# Side-chain substitutions in a minibinder against a polyketide cyclase family protein

The target is a bacterial polyketide cyclase/dehydrase/lipid transport protein.

Target sequence: MSELLVEAGANRNVVCAVGGIVENNVERVFDFTIAEDVVTNFLKGEPAVTGYDVHQGPWGQTGSYRTVYFGDQSAREQVNFIQRPFVFDYQLTDFSWELGDLCDLAVNQFLFRPVGPRTQVKFYYQFRARNAEAVQPLHEFATSTWLAWMTSYLDATKKALDKDPWS

Starting binder sequence: SDDEEDEKEIKELKKEVLKSIKKNAKLNKKEQKKLKKIIFDYIDKQGPYGLSNLMTVKNNSKDKKLKLAVYDIIDDIFDYLIEKQQ

The two are predicted to dock like this:
Amino acid sequence: MSELLVEAGANRNVVCAVGGIVENNVERVFDFTIAEDVVTNFLKGEPAVTGYDVHQGPWGQTGSYRTVYFGDQSAREQVNFIQRPFVFDYQLTDFSWELGDLCDLAVNQFLFRPVGPRTQVKFYYQFRARNAEAVQPLHEFATSTWLAWMTSYLDATKKALDKDPWS
Amino acid sequence: SDDEEDEKEIKELKKEVLKSIKKNAKLNKKEQKKLKKIIFDYIDKQGPYGLSNLMTVKNNSKDKKLKLAVYDIIDDIFDYLIEKQQ
């Protein structure tokens, strides 16, 4: 598993990304990743997702949006763009915890590429810092907390799909 | 002063990369190879800022063909950056 962290000075963005191989075909990996209930049933990272409320659905279509909960904390999540089975792009806003003091938008994307019978998954987060002073704390958060969460996301996906059908 | 010159150089390089992507959004295979080389040369100069700038380009675009071209480049840049680390 690989990781990349990028900072752009002009737009005050912090980017982190992870990649890995899932031993399943690209359609199944994509469909697992966008399934409405995956975040609560399979993703056990820190922070753990404990629930969601779909405000405009069904989830998994361009323009769908929901609130996701991490215990007492929450964020708004919206699908930006989909090209099945290769691209799933979404964003997070309205963070209810300390992250919300640092950034006002995270734009996130999954890119999927078949490698024979397997799938290369690449998972990116781009955080937009609210101001110049927020860039360093946001970079520290991304490299410590969020990169670990993204890694656990891919590990959970592999556990659910490698050689064993999800359902 | 050095920071101002760096910001200006990054802004100009970002414009050239964006111009190249827009020009080549409907590309055949040969044109895609040429665009990829331009982008990799840009990444070699910019380091981590290049990936973020490309993500911003597709974020701000309503053009599906441009978005798909940029996603494809971003996918390849990940592999390139990982290889560079080794």

All structures and binding outcomes here are computed predictions, and none comes from an experiment.

## Helix 3 and the target's polar strand residues

Trial 1. In the starting binder, the first reference, T56 on helix 3 hydrogen-bonds to target Q126. Should I prioritize T56Q when choosing which binders to make?

Prediction: No, deprioritize it; predicted binding falls sharply. The binder docks differently, with Q56 bonding to target D89. Glutamine may be too long to preserve the original bond.

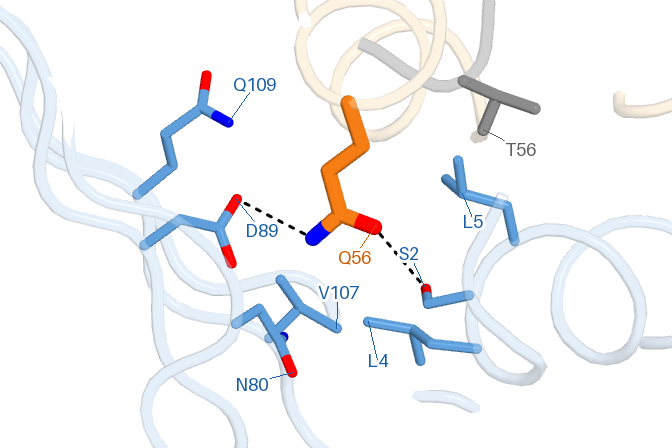
T56Q near target D89, V107 and Q109, with the old binder laid onto the new pose (old side chain gray, new orange, target blue). These views use one predicted model apiece and draw its polar contacts as dashes; some don't hold up in repeat predictions, and the text doesn't count them.

Trial 2. Binder S52 on helix 3 hydrogen-bonds to target Q126, while K64 on helix 4 touches target F81 and bonds to Q83. Would S52Y with K64L be considered affinity-maturing?

Prediction: No, the pair erodes modelled affinity. The pose shifts, Y52 meets target V15, and L64 keeps only target F81. The lost hydrogen bonds at either site could be responsible.

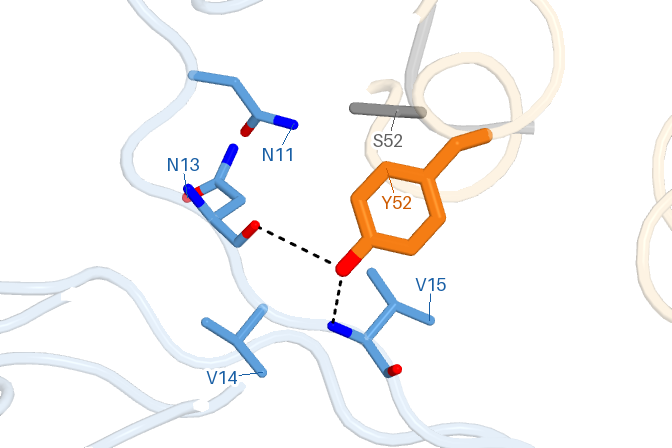
S52Y near target N11, N13 and V15, with the old binder overlaid on the new pose.

Trial 3. Binder K58 on helix 3 forms a salt bridge with target D89 and bonds to Q109. On helix 4, I74 rests against target L111 and Y124. Quick sanity check on K58H with I74M: gain, loss, or wash?

Prediction: Loss. The binder sits differently and both new side chains only graze the target. Histidine, shorter and mostly neutral, probably replaces lysine poorly, though I74M may contribute.

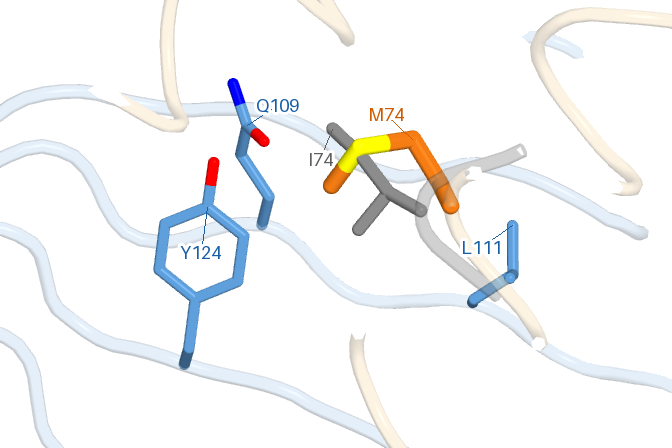
I74M with target Q109, L111 and Y124.

Trial 4. K58T alone replaces the binder lysine that links target D89 and Q109. In your opinion, does it push expected affinity up or down?

Prediction: Down, by a lot. The pose changes and T58 finds no lasting partner, suggesting that lysine's reach and charge both matter.

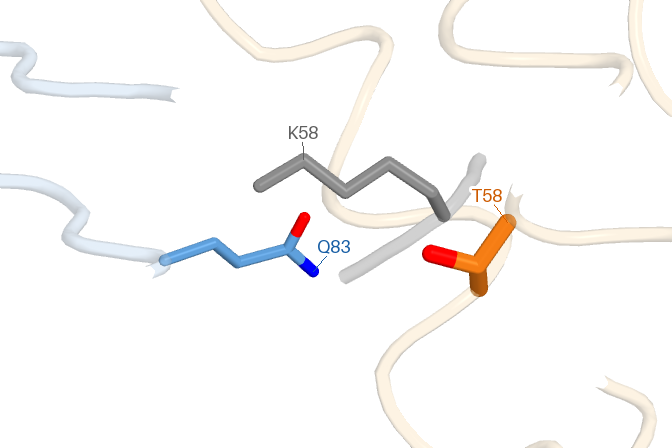
K58T near target Q83, with the old binder overlaid on the new pose.

## Helices 3 and 4 across the target's sheet

Trial 5. Binder L51 on helix 3 touches target L4, V6 and Y124. On helix 4, Y71 lies across target F81, V87, Q109 and L111 and hydrogen-bonds to D89. Does L51F with Y71W reduce binding?

Prediction: Yes, it greatly reduces computed binding. In a shifted pose, F51 has no stable contact, and W71 keeps most of its neighbours but loses target D89. Extra bulk or the missing hydroxyl may be to blame.

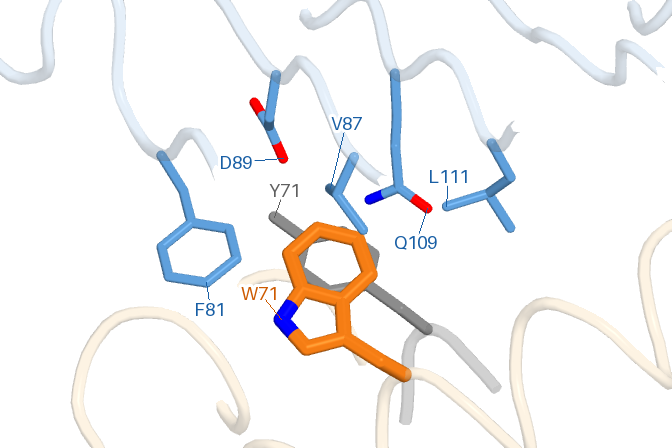
Y71W with target F81, V87, D89, Q109 and L111.

Trial 6. Binder S52 bonds to target Q126, and D79 on helix 4 pairs with target R113 and K122. Should I prioritize a binder carrying S52R and D79N?

Prediction: No; expected binding drops steeply. The binder shifts, R52 leans on target V107, and N79 only brushes target K122 and Y124. Crowding at 52 and lost charge at 79 are both plausible causes.

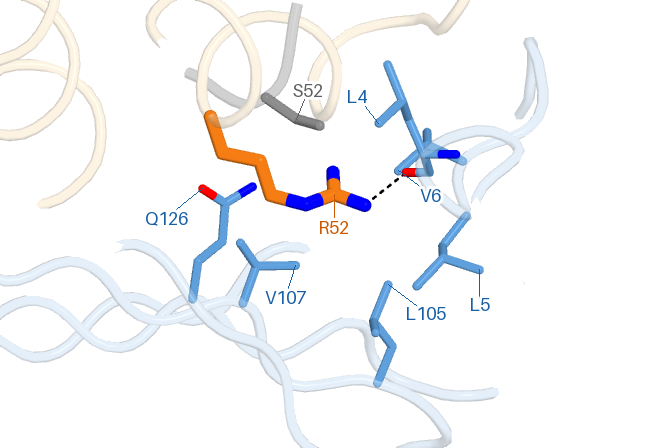
S52R near target L105, V107 and Q126, with the old binder overlaid on the new pose.

Trial 7. Binder N53 on helix 3 grazes target N11, while D75 on helix 4 forms salt bridges with target R113 and K122. Would N53L with D75H count as affinity maturation?

Prediction: No, it badly erodes predicted affinity. In a different pose, L53 meets target M1 and L5. Binder H75 touches target L111 and R113 and bonds to K122, but the salt bridges are gone, which may explain part of the loss.

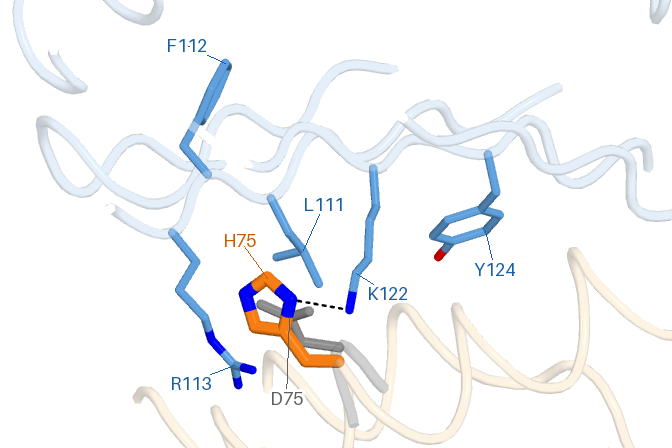
D75H with target L111, R113, K122 and Y124.

Trial 8. Binder K58 holds target D89 and Q109, and its neighbour N59 touches target V107 and bonds to Q126. Is K58F with N59S a gain, a loss, or a wash?

Prediction: A large loss. The binder reorients, leaving F58 without a steady partner and S59 against target F81. Removing both sets of polar links probably unmoors helix 3.

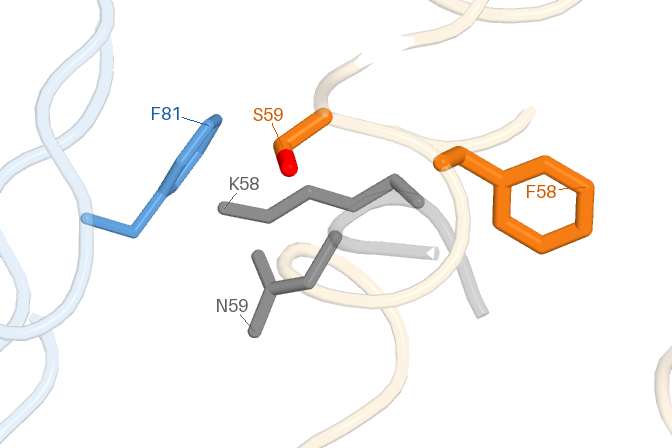
K58F and N59S near target F81, with the old binder overlaid on the new pose.

Trial 9. Binder N53 hardly reaches target N11, whereas Y71 covers target F81, V87, D89, Q109 and L111. Which way do you think N53Y with Y71S moves modelled affinity?

Prediction: Far down. No reliable bound arrangement emerges, so new contacts cannot be described. Losing the broad ring at 71 is a likely cause, though it is not tested alone.

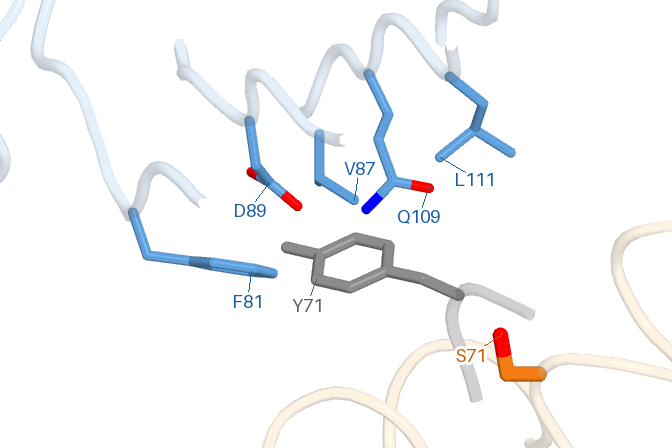
Y71S with target F81, V87, D89, Q109 and L111.

Trial 10. On helix 3, binder M55 nestles among target V15, Q109, Y124 and Q126, and N59 contacts target V107 and Q126. Does M55N with N59I reduce binding?

Prediction: Yes, computed binding is much weaker. N55 bonds to target Q109 and Q126, but I59 disengages, the pose shifts, and binder K58 loses its salt bridge. The new bonds apparently cannot repay the lost contacts.

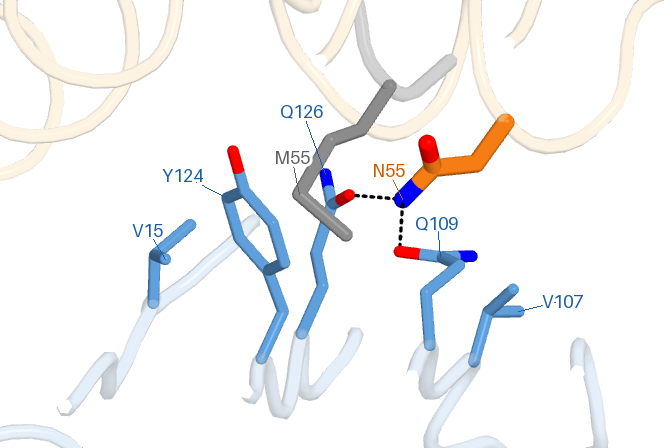
M55N with target V15, Q109, Y124 and Q126.

## The acidic patch on helix 4

Trial 11. Binder D76 forms a salt bridge with target R113. Should D76L be high on my list of binders to make?

Prediction: No, deprioritize it; predicted binding falls a long way. L76 makes no lasting contact, and the binder shifts, taking loop residues P48 and Y49 off target V6, E7 and A8. The charge pair likely helps position the binder.

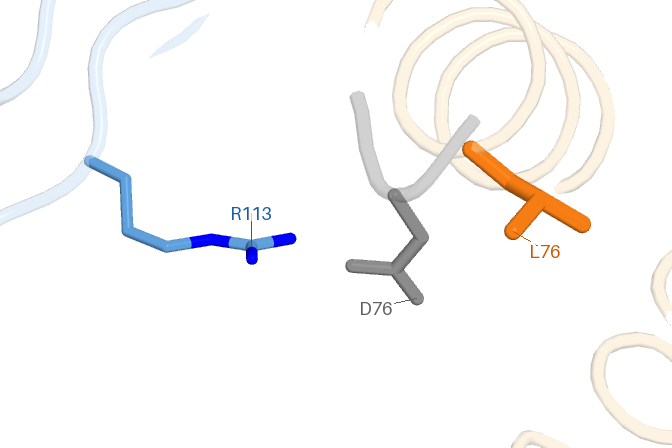
D76L with target R113.

Trial 12. Binder D75 pairs with target R113 and K122. Would D75A be an affinity-maturing change?

Prediction: No, it erodes expected affinity. A75 touches target Y124 in a shifted pose. As with histidine, the salt bridges disappear, suggesting that this basic patch favors an acid.

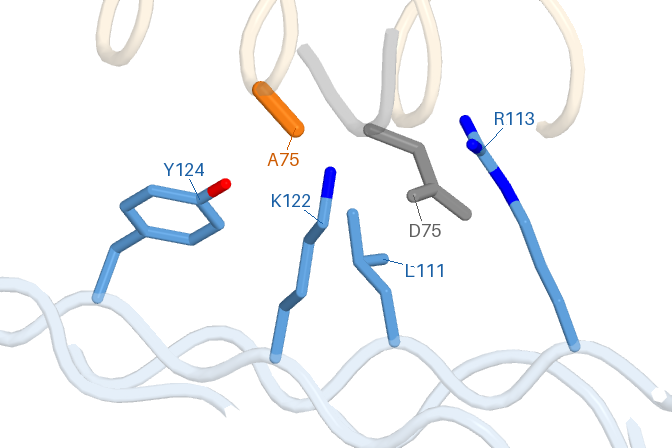
D75A with target L111, R113, K122 and Y124.

## Helix 2, the loops and the sheet-facing helices

Trial 13. Binder K36 and Q46 lie on helix 2, neither in steady contact with the target. Quick check on K36V with Q46G: gain, loss, or wash?

Prediction: Gain, and both substitutions enter the reference. V36 stays clear of the target and G46 just skims target A10. Nearby, binder Y49 gains contact with A10, and binder G50 and L51 form backbone hydrogen bonds to target E7, although binder P48 leaves target V6. Glycine may let the adjoining loop settle against the target strand, but its effect cannot be separated from that of K36V.

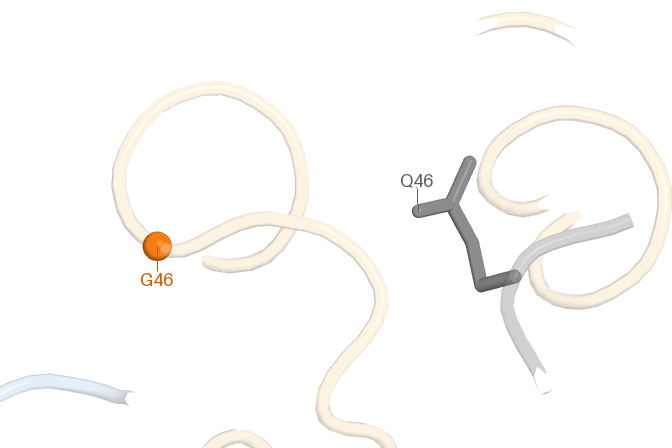
Q46G, with the old binder overlaid on the new pose and no target residue close enough to draw.

Trial 14. In the new reference, K67 on helix 4 touches target F81, and binder F78 sits among target E3, L5, A17, V18, G19, K122 and Y124. Would you expect K67M with F78R to push affinity up or down?

Prediction: Sharply down. M67 keeps its contact, but R78 turns to bond with target Q109 and Q126, retaining only Y124 of its old partners as the pose shifts. A charged side chain probably suits the ring's largely nonpolar seat poorly.

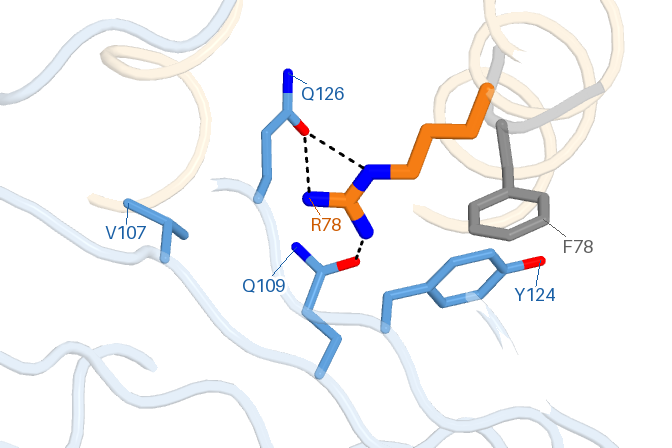
F78R near target Q109, Y124 and Q126, with the old binder overlaid on the new pose.

Trial 15. Binder S52 now bonds to target E7, A10, N13 and Q126, while M55 contacts target V15, Q109, Y124 and Q126. Does S52K with M55I reduce binding?

Prediction: Yes, modelled binding falls greatly. The pose shifts, I55 keeps only target Q126, and K52 scarcely reaches it. Lysine may be too long for serine's niche, and branched isoleucine may lack methionine's reach.

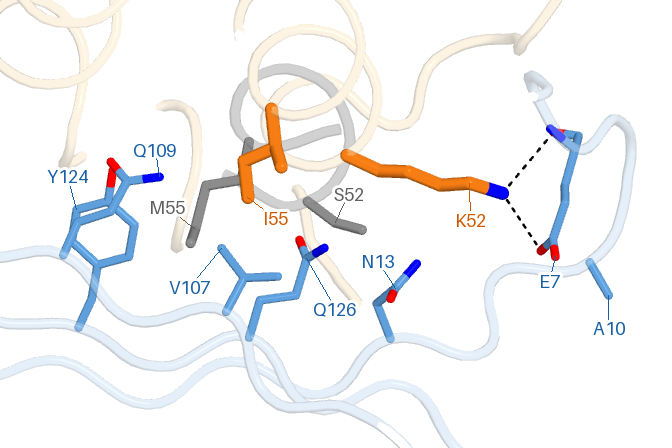
M55I and S52K with target E7, A10, N13, Q109, Y124 and Q126.

Trial 16. Binder S61, in the loop between helices 3 and 4, has no stable target contact. Should I prioritize S61Q?

Prediction: Yes, prioritize it; predicted binding rises, and S61Q joins the reference. Q61 has no steady partner either, and a few contacts elsewhere lapse, so the contacts do not explain the gain.

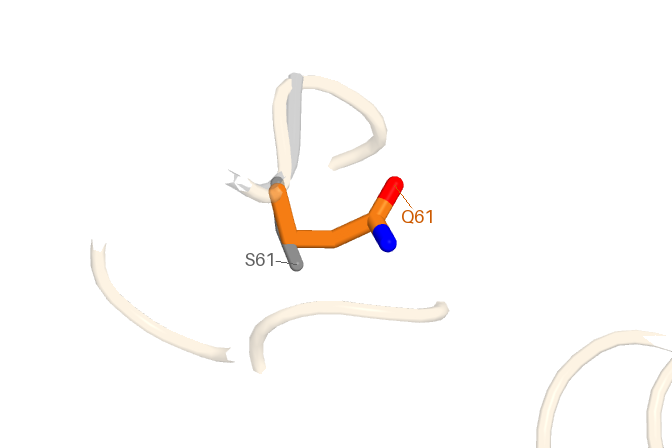
S61Q, with no target residue close enough to draw.

Trial 17. Binder F78 lies against target E3, L5, A17 to G19, K122 and Y124, and L81, a turn along helix 4, touches target L5. Would F78Y with L81I mature affinity?

Prediction: No, it erodes computed affinity. Y78 bonds to the backbone of target E3 and G19 but loses L5, which binder I81 still touches. Binder Q85 also loses its bond to the backbone of target L4. The added hydroxyl or the altered branching may disturb the fit at this end of the helix.

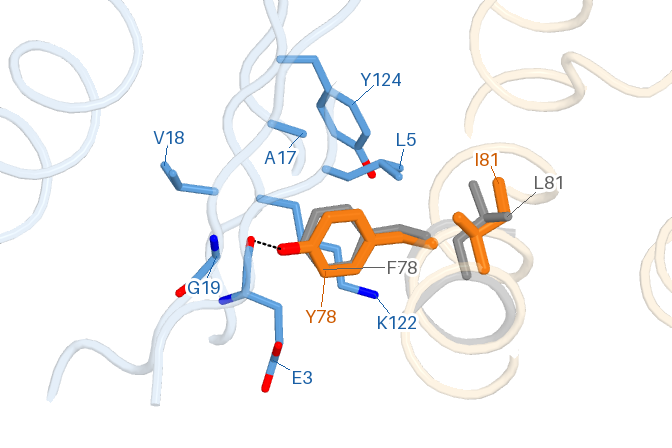
F78Y and L81I with target E3, L5, A17, V18, G19, K122 and Y124.

## The whole interface

The best design carries K36V, Q46G and S61Q, and is predicted to bind far better than the start, with a confidently modelled interface.

Final binder sequence: SDDEEDEKEIKELKKEVLKSIKKNAKLNKKEQKKLVKIIFDYIDKGGPYGLSNLMTVKNNQKDKKLKLAVYDIIDDIFDYLIEKQQ

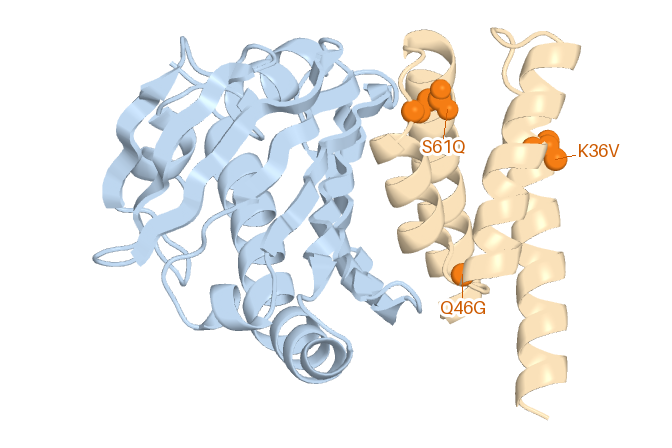
The final complex, with the target pale blue, the binder pale orange and side chains that differ from the start as orange spheres.

The predictions favor a binder that lays nonpolar side chains across the target's sheet: flexible M55 near target V15 and Y124, aromatic Y71 beside target F81 and L111 with a hydrogen bond to D89, and F78 over target A17 to G19. Binder L51, I74 and L81 extend this packing. These positions change only in paired substitutions, so their individual needs are inferred.

Around that core, the predictions favor matched charges, with binder K58 facing target D89 and acids at binder 75, 76 and 79 near target R113 and K122. They also favor short polar side chains at binder 52, 56 and 59 for bonding to target Q126. They disfavor removing those charges, enlarging 52 or 56, or making the core more polar. The predicted gains come from positions in helix 2 and a loop that begin without steady target contact, with the core side chains retained.